# Minibinder mutations against UPF0297 protein E5347_03480

The target is UPF0297 protein E5347_03480, from the Terrabacteria group.

Target sequence: MNNNLDQTMQFNLSINKGDLTKSILTDVYNALQEKGYNPVNQLVGYLISGDPSYITSYNGARALLRKLERDEILEEVIKSYLEIK

Starting binder: SEEKLIKAMTMVLKALMDEIKRQIKAAGLDVNDPKTFRKALEMLTAALKFLADNMDEVQKIADIPDGNPAGKQPLIDPLVVEFSPIAKKIIAQ

Here is the predicted structure of the unmutated complex.
């Protein structure tokens, strides 16, 4: 079973470090990609404008994203960019 | 179009985030320090506001065809230069 222990530990670390935000962003990203959008471009448009219409309602992605505060999203972006765990 | 504008916004934001990372490294700050993380978050927030305040310049970048990326860089670089002191002020706090 490849990655089983690693996935369990990464999942727990994700939850413990607020990776619920990362999980939501991943689901939103996938929904945008399935609808044919460039997910990064749409998320940038949302972050700059605050307009939820940038995010598809497909698979409930818009409702998921609205559970996050802007600061929570920005925290995860900067953590990933600076490679902070 | 809106798609081209958003793409240009993403290009500029990435360049501003690269500048944030460069300044944190140049200041010798530890990215795992909560105080450094707070400064980085403030700098990213300032970068988003800076983008929103400079949409006319971002539109000029969006107007350059994607087949000419070398034509975009001379418009991106001045934006990074203008943003740099904003980021530096946050580091100095």
């Amino acid at each position: 079973m490849n990655n089983n222990l690693d996935q369990t530990m990464q999942f727990n670390l994700s939850i413990n470090k607020g990776d619920l935000t990362k999980s939501i962003l991943t689901d939103v990203y996938n929904a945008l990609q399935e609808k044919g959008y460039n997910p990064v471009n749409q998320l940038v448009g949302y972050l700059i404008s605050g307009d939820p219409s940038y995010i598809t309602s497909y698979n409930g992605a818009r409702a998921l994203l609205r559970k996050l505060e802007r600061d929570e999203i920005l925290e995860e972006v900067i953590k990933s960019y600076l490679e902070i765990k | 179009s809106e798609e081209k504008l958003i793409k240009a916004m993403t290009m500029v934001l990435k360049a501003l985030m690269d500048e944030i990372k460069r300044q944190i490294k140049a200041a010798g700050l530890d990215v795992n320090d909560p105080k450094t993380f707070r400064k980085a978050l403030e700098m990213l927030t300032a970068a988003l506001k800076f983008l929103a305040d400079n949409m006319d310049e971002v539109q000029k970048i969006a107007d350059i065809p994607d087949g000419n990326p070398a034509g975009k860089q001379p418009l991106i670089d001045p934006l990074v230069v203008e943003f740099s002191p904003i980021a530096k002020k946050i580091i100095a706090q």

All structures and outcomes here come from computed models of the complex, not from measurement.

## Trial 1: E2Y+L44F

Q: How does the starting binder respond to aromatic rings at position 2 in helix 1 and position 44 in helix 2?

A: Predicted affinity decreases sharply, and the start remains the parent, the design to beat. Its E2 hydrogen-bonds to target Y54, and its L44 nestles among target L74, V77 and I78. The variant cannot be placed reliably, so a lost hydrogen bond and a crowded patch are only possible causes.

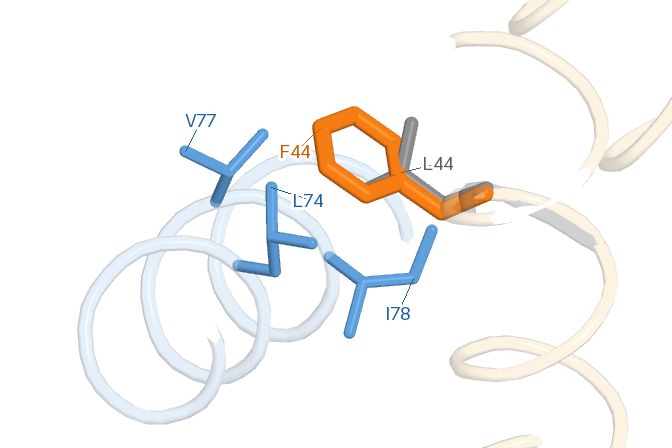
L44F laid onto the parent's pose, with the old side chain gray, the new one orange, and target L74, V77 and I78 blue. Throughout, dashed lines are the polar contacts of just the one model drawn; the text follows the consensus of the predictions, so the two can differ.

## Trial 2: I6V+A40I

Q: What if binder I6 in helix 1 shrinks while A40 in helix 2 grows?

A: The pair is predicted to destabilize the complex greatly and is dropped. In the parent, I6 rests on target N41 and Y54, and A40 on target I78. Valine may leave a gap, or isoleucine may not fit, but the variant's contacts are too uncertain to tell.

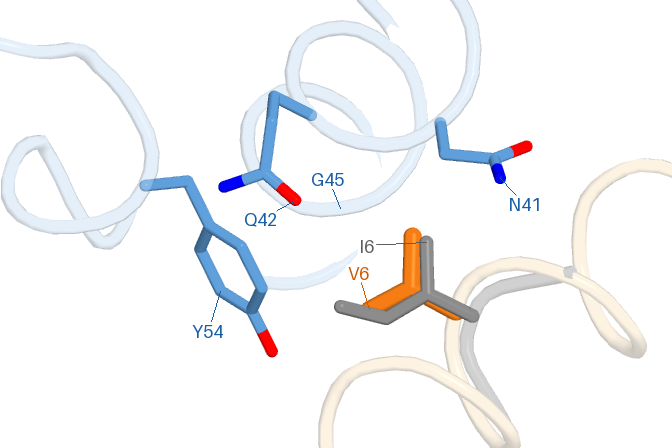
I6V beside target N41, Q42, G45 and Y54.

## Trial 3: D18N

Q: Does removing the negative charge of binder D18, in helix 1, matter?

A: Predicted affinity is about the same, and the parent stays. Asparagine keeps both the backbone and side-chain hydrogen bonds to target Y81, which suggests that the charge is dispensable.

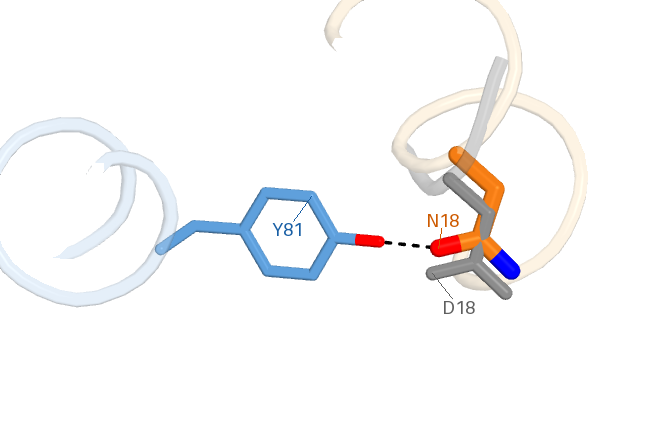
D18N beside target Y81.

## Trial 4: V31L

Q: What follows from lengthening V31, in the loop between the binder's first two helices?

A: By the model, the variant is far less likely to bind, so valine stays. It lies against target I84, whereas leucine has no dependable placement. Both are hydrophobic, so the loop may need valine's compact, branched shape.

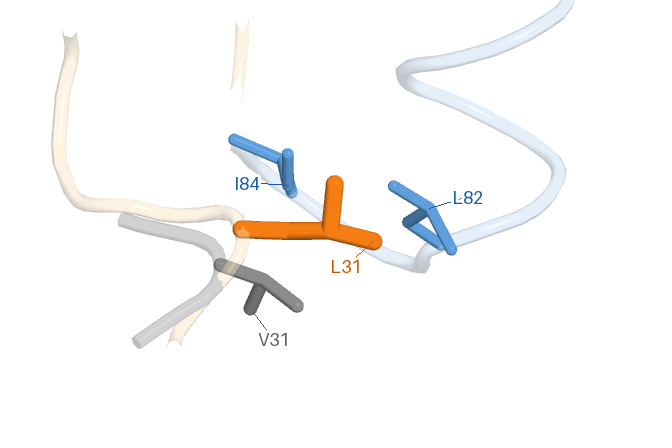
V31L laid onto the parent's pose, with target L82 and I84.

## Trial 5: L48F

Q: How does phenylalanine compare with leucine at binder position 48, in helix 2?

A: Predicted affinity falls steeply, and the mutation is discarded. Binder L48 contacts target L74. The variant yields no trustworthy complex, but a rigid ring may be too bulky for this spot between helices.

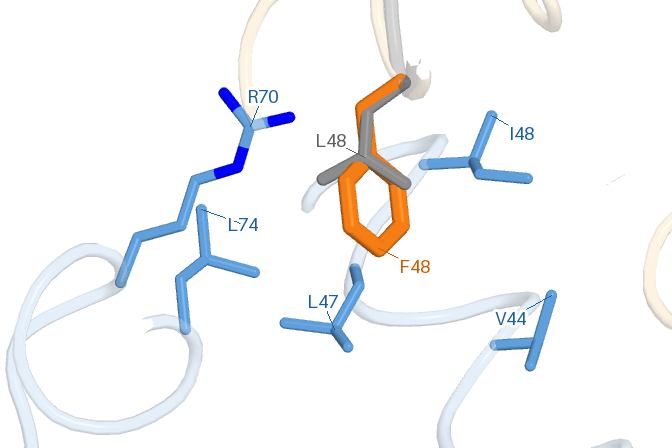
L48F laid onto the parent's pose, with target V44, L47, I48, R70 and L74.

## Trial 6: K21L+A40R+L48F

Q: What happens when L48F comes with leucine at binder position 21 in helix 1 and arginine at position 40 in helix 2?

A: Predicted affinity decreases, and the parent is kept. Its K21 lies along target Y81 and L82, its A40 meets target I78, and its L48 meets target L74. Arginine seems a poor partner for isoleucine, yet the loss is milder than with L48F alone. The variant's uncertain structure does not explain why.

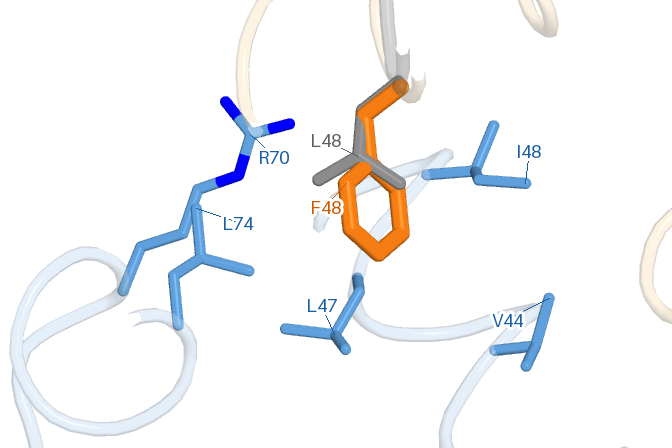
L48F from the triple variant laid onto the parent's pose, with target V44, L47, I48, R70 and L74.

## Trial 7: T45V

Q: What does trading a hydroxyl for a methyl group do at binder T45, in helix 2?

A: It is predicted to destabilize the complex severely and is not kept. Threonine only grazes target L74, and the valine variant has no clear binding arrangement. So faint a contact does not account for the loss.

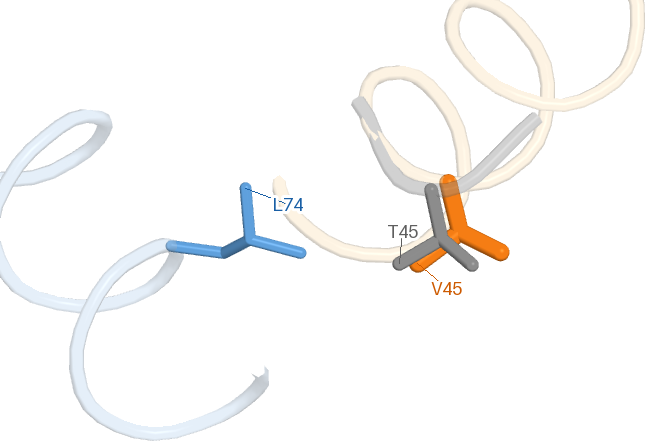
T45V beside target L74.

## Trial 8: M9L

Q: How does leucine fare in place of binder M9, in helix 1?

A: Binding becomes much less likely by the model, so methionine stays. It leans on target I48, while leucine's contacts are unresolved. A longer side chain without an early branch may reach this surface more easily.

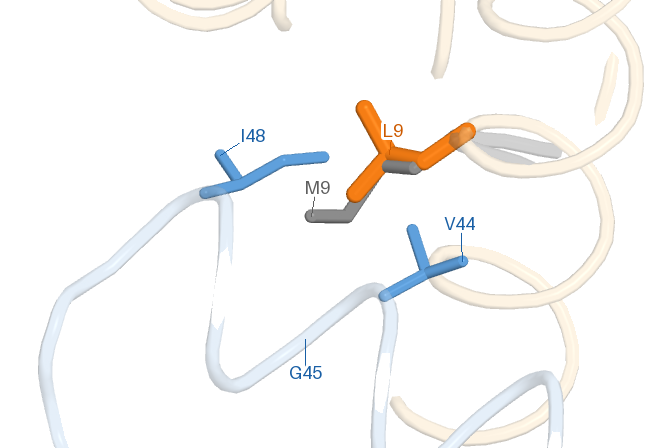
M9L beside target V44, G45 and I48.

## Trial 9: M17V+V31P+L51I

Q: What comes of changing binder M17 in helix 1, V31 in the loop and L51 in helix 2 together?

A: Predicted affinity decreases greatly, and none is carried forward. In the parent they touch target Y81, I84 and I48, respectively. Valine shortens the reach and proline restricts the backbone, but with the variant's placement in doubt, no single mutation can be blamed.

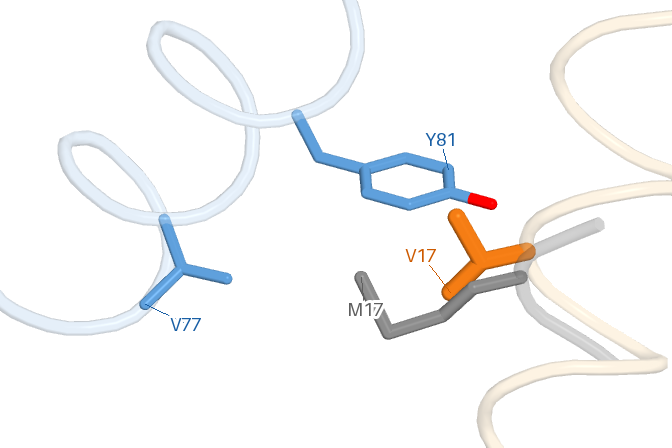
M17V beside target V77 and Y81.

## Trial 10: N32V

Q: What if the binder's polar loop residue N32 becomes hydrophobic?

A: The model finds this variant far less likely to bind, and the parent stands. Asparagine merely brushes target I84, and valine cannot be located with confidence. Contacts explain little here, though asparagine can adopt loop conformations that valine disfavors.

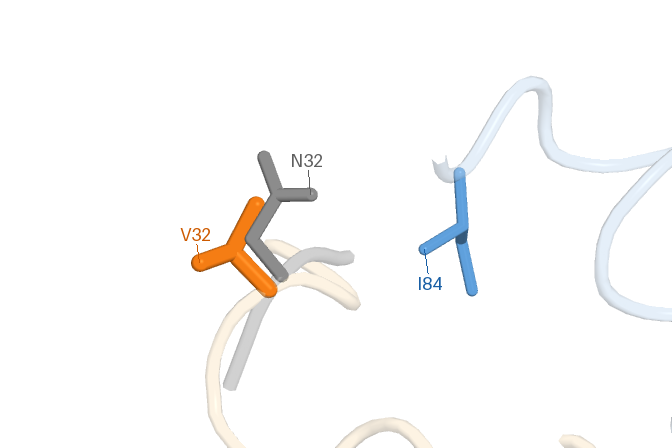
N32V beside target I84.

## Trial 11: K21F+L48D

Q: How does the binder take a ring at position 21 in helix 1 and an acid at position 48 in helix 2?

A: The complex is predicted to be strongly destabilized, and both are set aside. The parent's K21 contacts target Y81 and L82, and its L48 contacts target L74. Burying aspartate against leucine would probably be costly, but no reliable structure emerges, and the ring may also contribute.

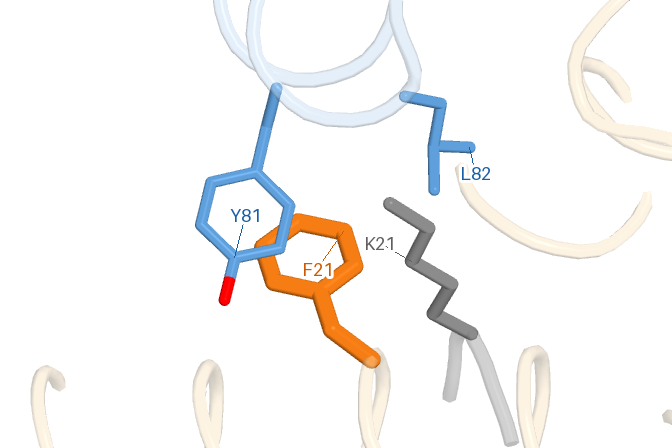
K21F beside target Y81 and L82.

## Trial 12: M17F+A40F+T45W

Q: What is the effect of aromatics at binder position 17 in helix 1 and positions 40 and 45 in helix 2?

A: Predicted affinity drops far below that of the parent, which stays. Binder M17 and A40 sit against target Y81 and I78, respectively, and binder T45 skims target L74. The new contacts are unknown, though so much bulk could hold the helices away from the target.

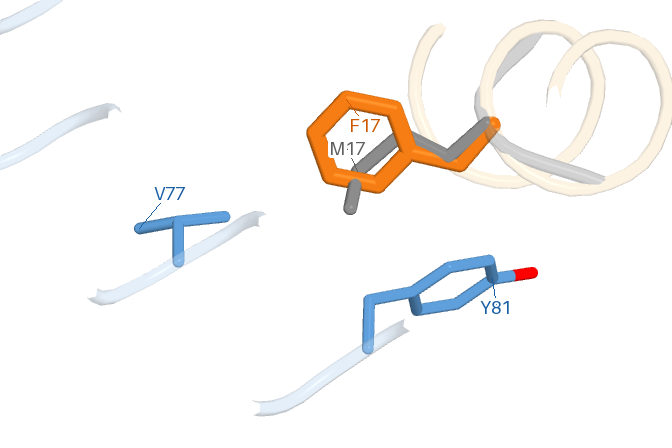
M17F laid onto the parent's pose, with target V77 and Y81.

## Trial 13: I6L+K7Q

Q: What happens in helix 1 when binder I6 becomes its isomer and K7 loses its charge?

A: Predicted affinity increases greatly, and this variant becomes the parent. Leucine meets target N41 and Y54 as isoleucine does, and glutamine, like lysine, hardly reaches target N41. The contacts therefore do not explain the gain. Leucine generally suits helices better and may fit more snugly, but neither mutation is tested alone.

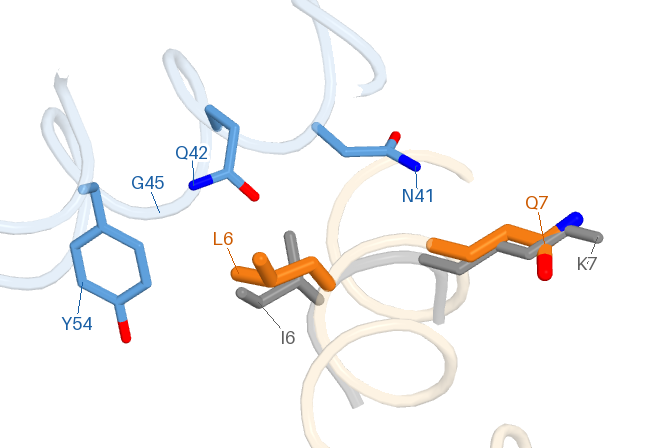
I6L+K7Q beside target N41, Q42, G45 and Y54.

## Trial 14: T45K

Q: How does a long, positive side chain fare at binder position 45, in helix 2?

A: It is predicted to stabilize the complex and joins the parent. Where threonine only grazes target L74, lysine lies against it and forms a salt bridge with target D71. Its hydrocarbon stem and charged tip appear well matched to a hydrophobic patch with an acidic rim.

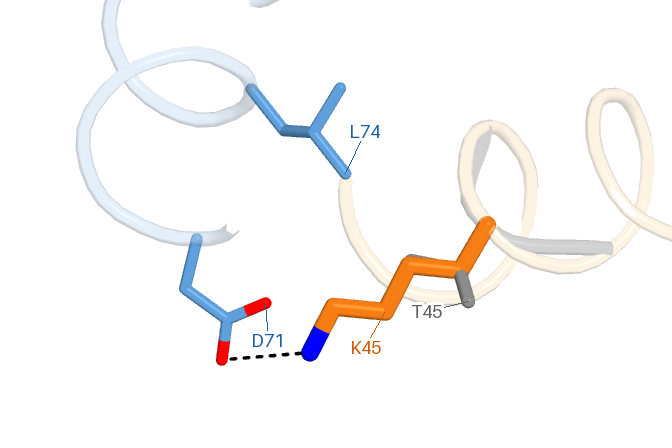
T45K beside target D71 and L74.

## Trial 15: L6I+Q7K+N32K

Q: What if binder positions 6 and 7 return to their starting residues while loop position 32 becomes lysine?

A: Predicted affinity decreases sharply, so the parent is unchanged. Binder I6 touches target N41 and Y54, whereas the current parent's L6 rests only on Y54, and position 7 stays marginal. Binder K32 loses asparagine's light touch on target I84 and K85, and binder I24 loses target L82. The result agrees with trial 13, although the loop mutation may share the blame.

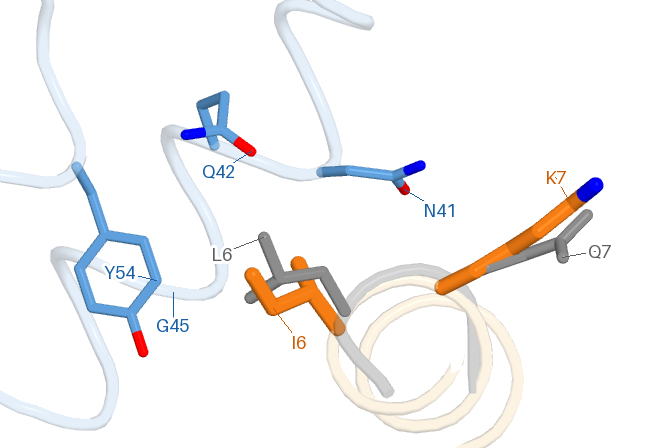
L6I+Q7K beside target N41, Q42, G45 and Y54.

## Trial 16: M9Q

Q: How does polar glutamine compare with methionine at binder position 9, in helix 1?

A: Predicted affinity holds roughly level, and the parent stays. Glutamine still rests on target I48, and binder L48 gains a contact with target L47. Similar length and flexibility may matter more here than hydrophobicity.

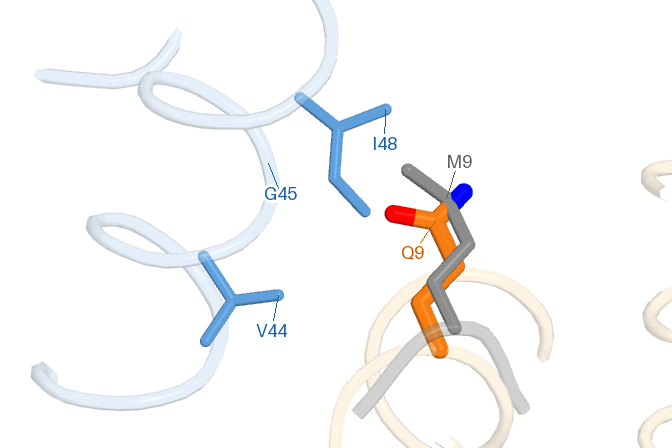
M9Q beside target V44, G45 and I48.

## Trial 17: M9Q+D18K+L51I

Q: What does M9Q do alongside a charge reversal at binder position 18 in helix 1 and isoleucine at position 51 in helix 2?

A: By the model, this variant is more likely to bind, and it becomes the parent. Binder Q9 and I51 both keep contact with target I48, and binder L48 again gains target L47. Binder K18 retains the backbone hydrogen bond to target Y81 but gives up the side-chain one. Since M9Q alone is neutral, the gain probably involves D18K, L51I or the combination.

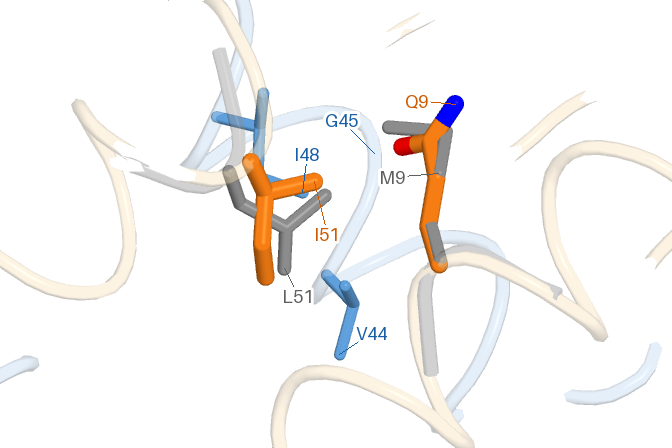
M9Q+L51I beside target V44, G45 and I48.

## Trial 18: Q9N+I24R

Q: What results from shortening binder Q9 and replacing I24 with arginine, both in helix 1?

A: The pair is predicted to destabilize the complex greatly and is dropped. Binder N9 still touches target I48 and binder R24 still touches target L82, but binder V31 loses its contact with L82. Arginine may disturb that hydrophobic cluster, or asparagine may be too short to pack well.

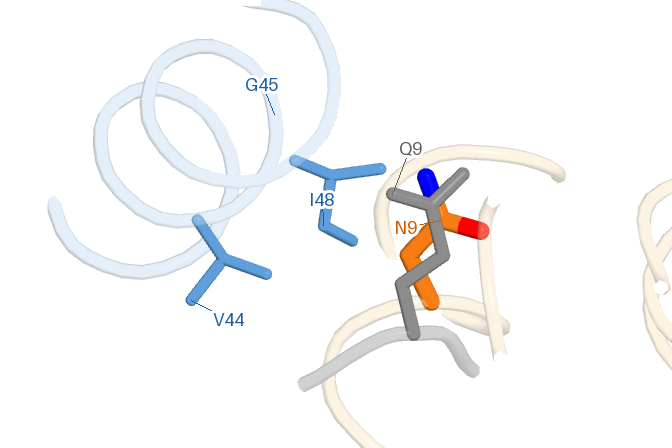
Q9N beside target V44, G45 and I48.

## Trial 19: Q7F

Q: What does an aromatic ring do at binder position 7, in helix 1?

A: Predicted affinity is essentially unchanged, so glutamine stays. Both side chains only skim target N41, which suggests that the ring has little to pack against.

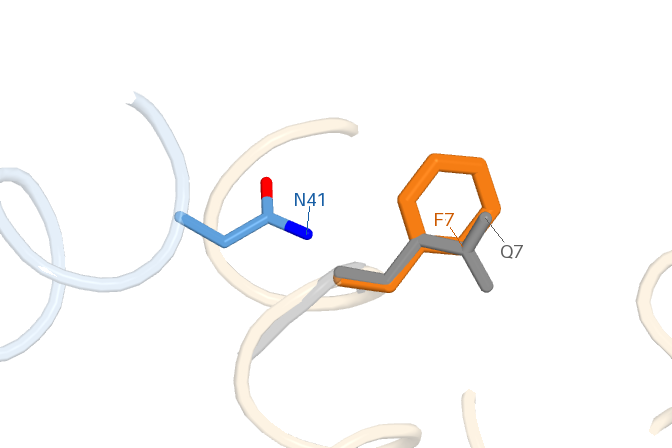
Q7F beside target N41.

## What this target wants from a binder

The best design overall comes from trial 17. It carries I6L+K7Q+M9Q+D18K+T45K+L51I, and its predicted affinity is far above that of the start, with a confidently modelled interface.

Final binder: SEEKLLQAQTMVLKALMKEIKRQIKAAGLDVNDPKTFRKALEMLKAALKFIADNMDEVQKIADIPDGNPAGKQPLIDPLVVEFSPIAKKIIAQ

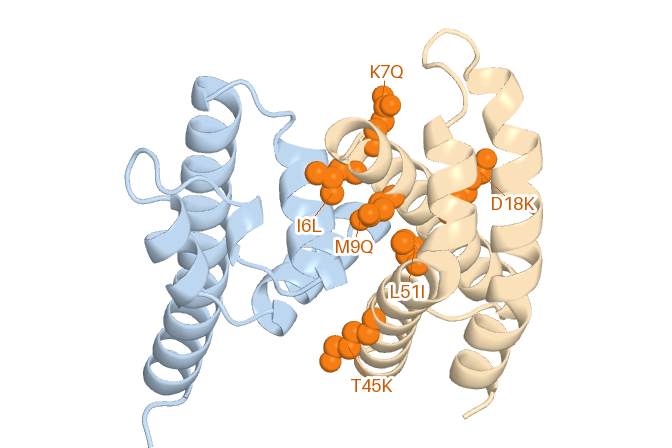
The final complex, with the target pale blue, the binder pale orange and the side chains that differ from the start as orange spheres.

The predictions favor two binder helices covering the target's hydrophobic surface, largely with aliphatic side chains. In helix 1, L6 meets target Y54, T10 and L13 meet target V44, and M17, K21 and I24 cover target Y81 and L82. Compact V31 in the binder's loop contacts target L82 and I84. In helix 2, F37, A40, L41, L44 and L48 line the target's helix from L74 to K79. Target I48 is met by binder I51 and by position 9, where a long, flexible methionine or glutamine is favored.

Around this core, the predictions favor matched polar partners. Binder K45 and R38 form salt bridges with target D71 and E75, binder T10 hydrogen-bonds to target N41, and binder K18 makes a backbone hydrogen bond with target Y81. Only T45K raises predicted affinity as a lone mutation, while the largest gain belongs to I6L+K7Q as a pair.

The predictions disfavor M9L, V31L, N32V, T45V and L48F, each tested alone on the starting binder. More tentatively, because these changes come in groups, they argue against bulk at binder positions 40 and 44 and charge at positions 24 and 48. Overall, they favor close fit and a complementary charge at the rim over simply larger or more hydrophobic side chains.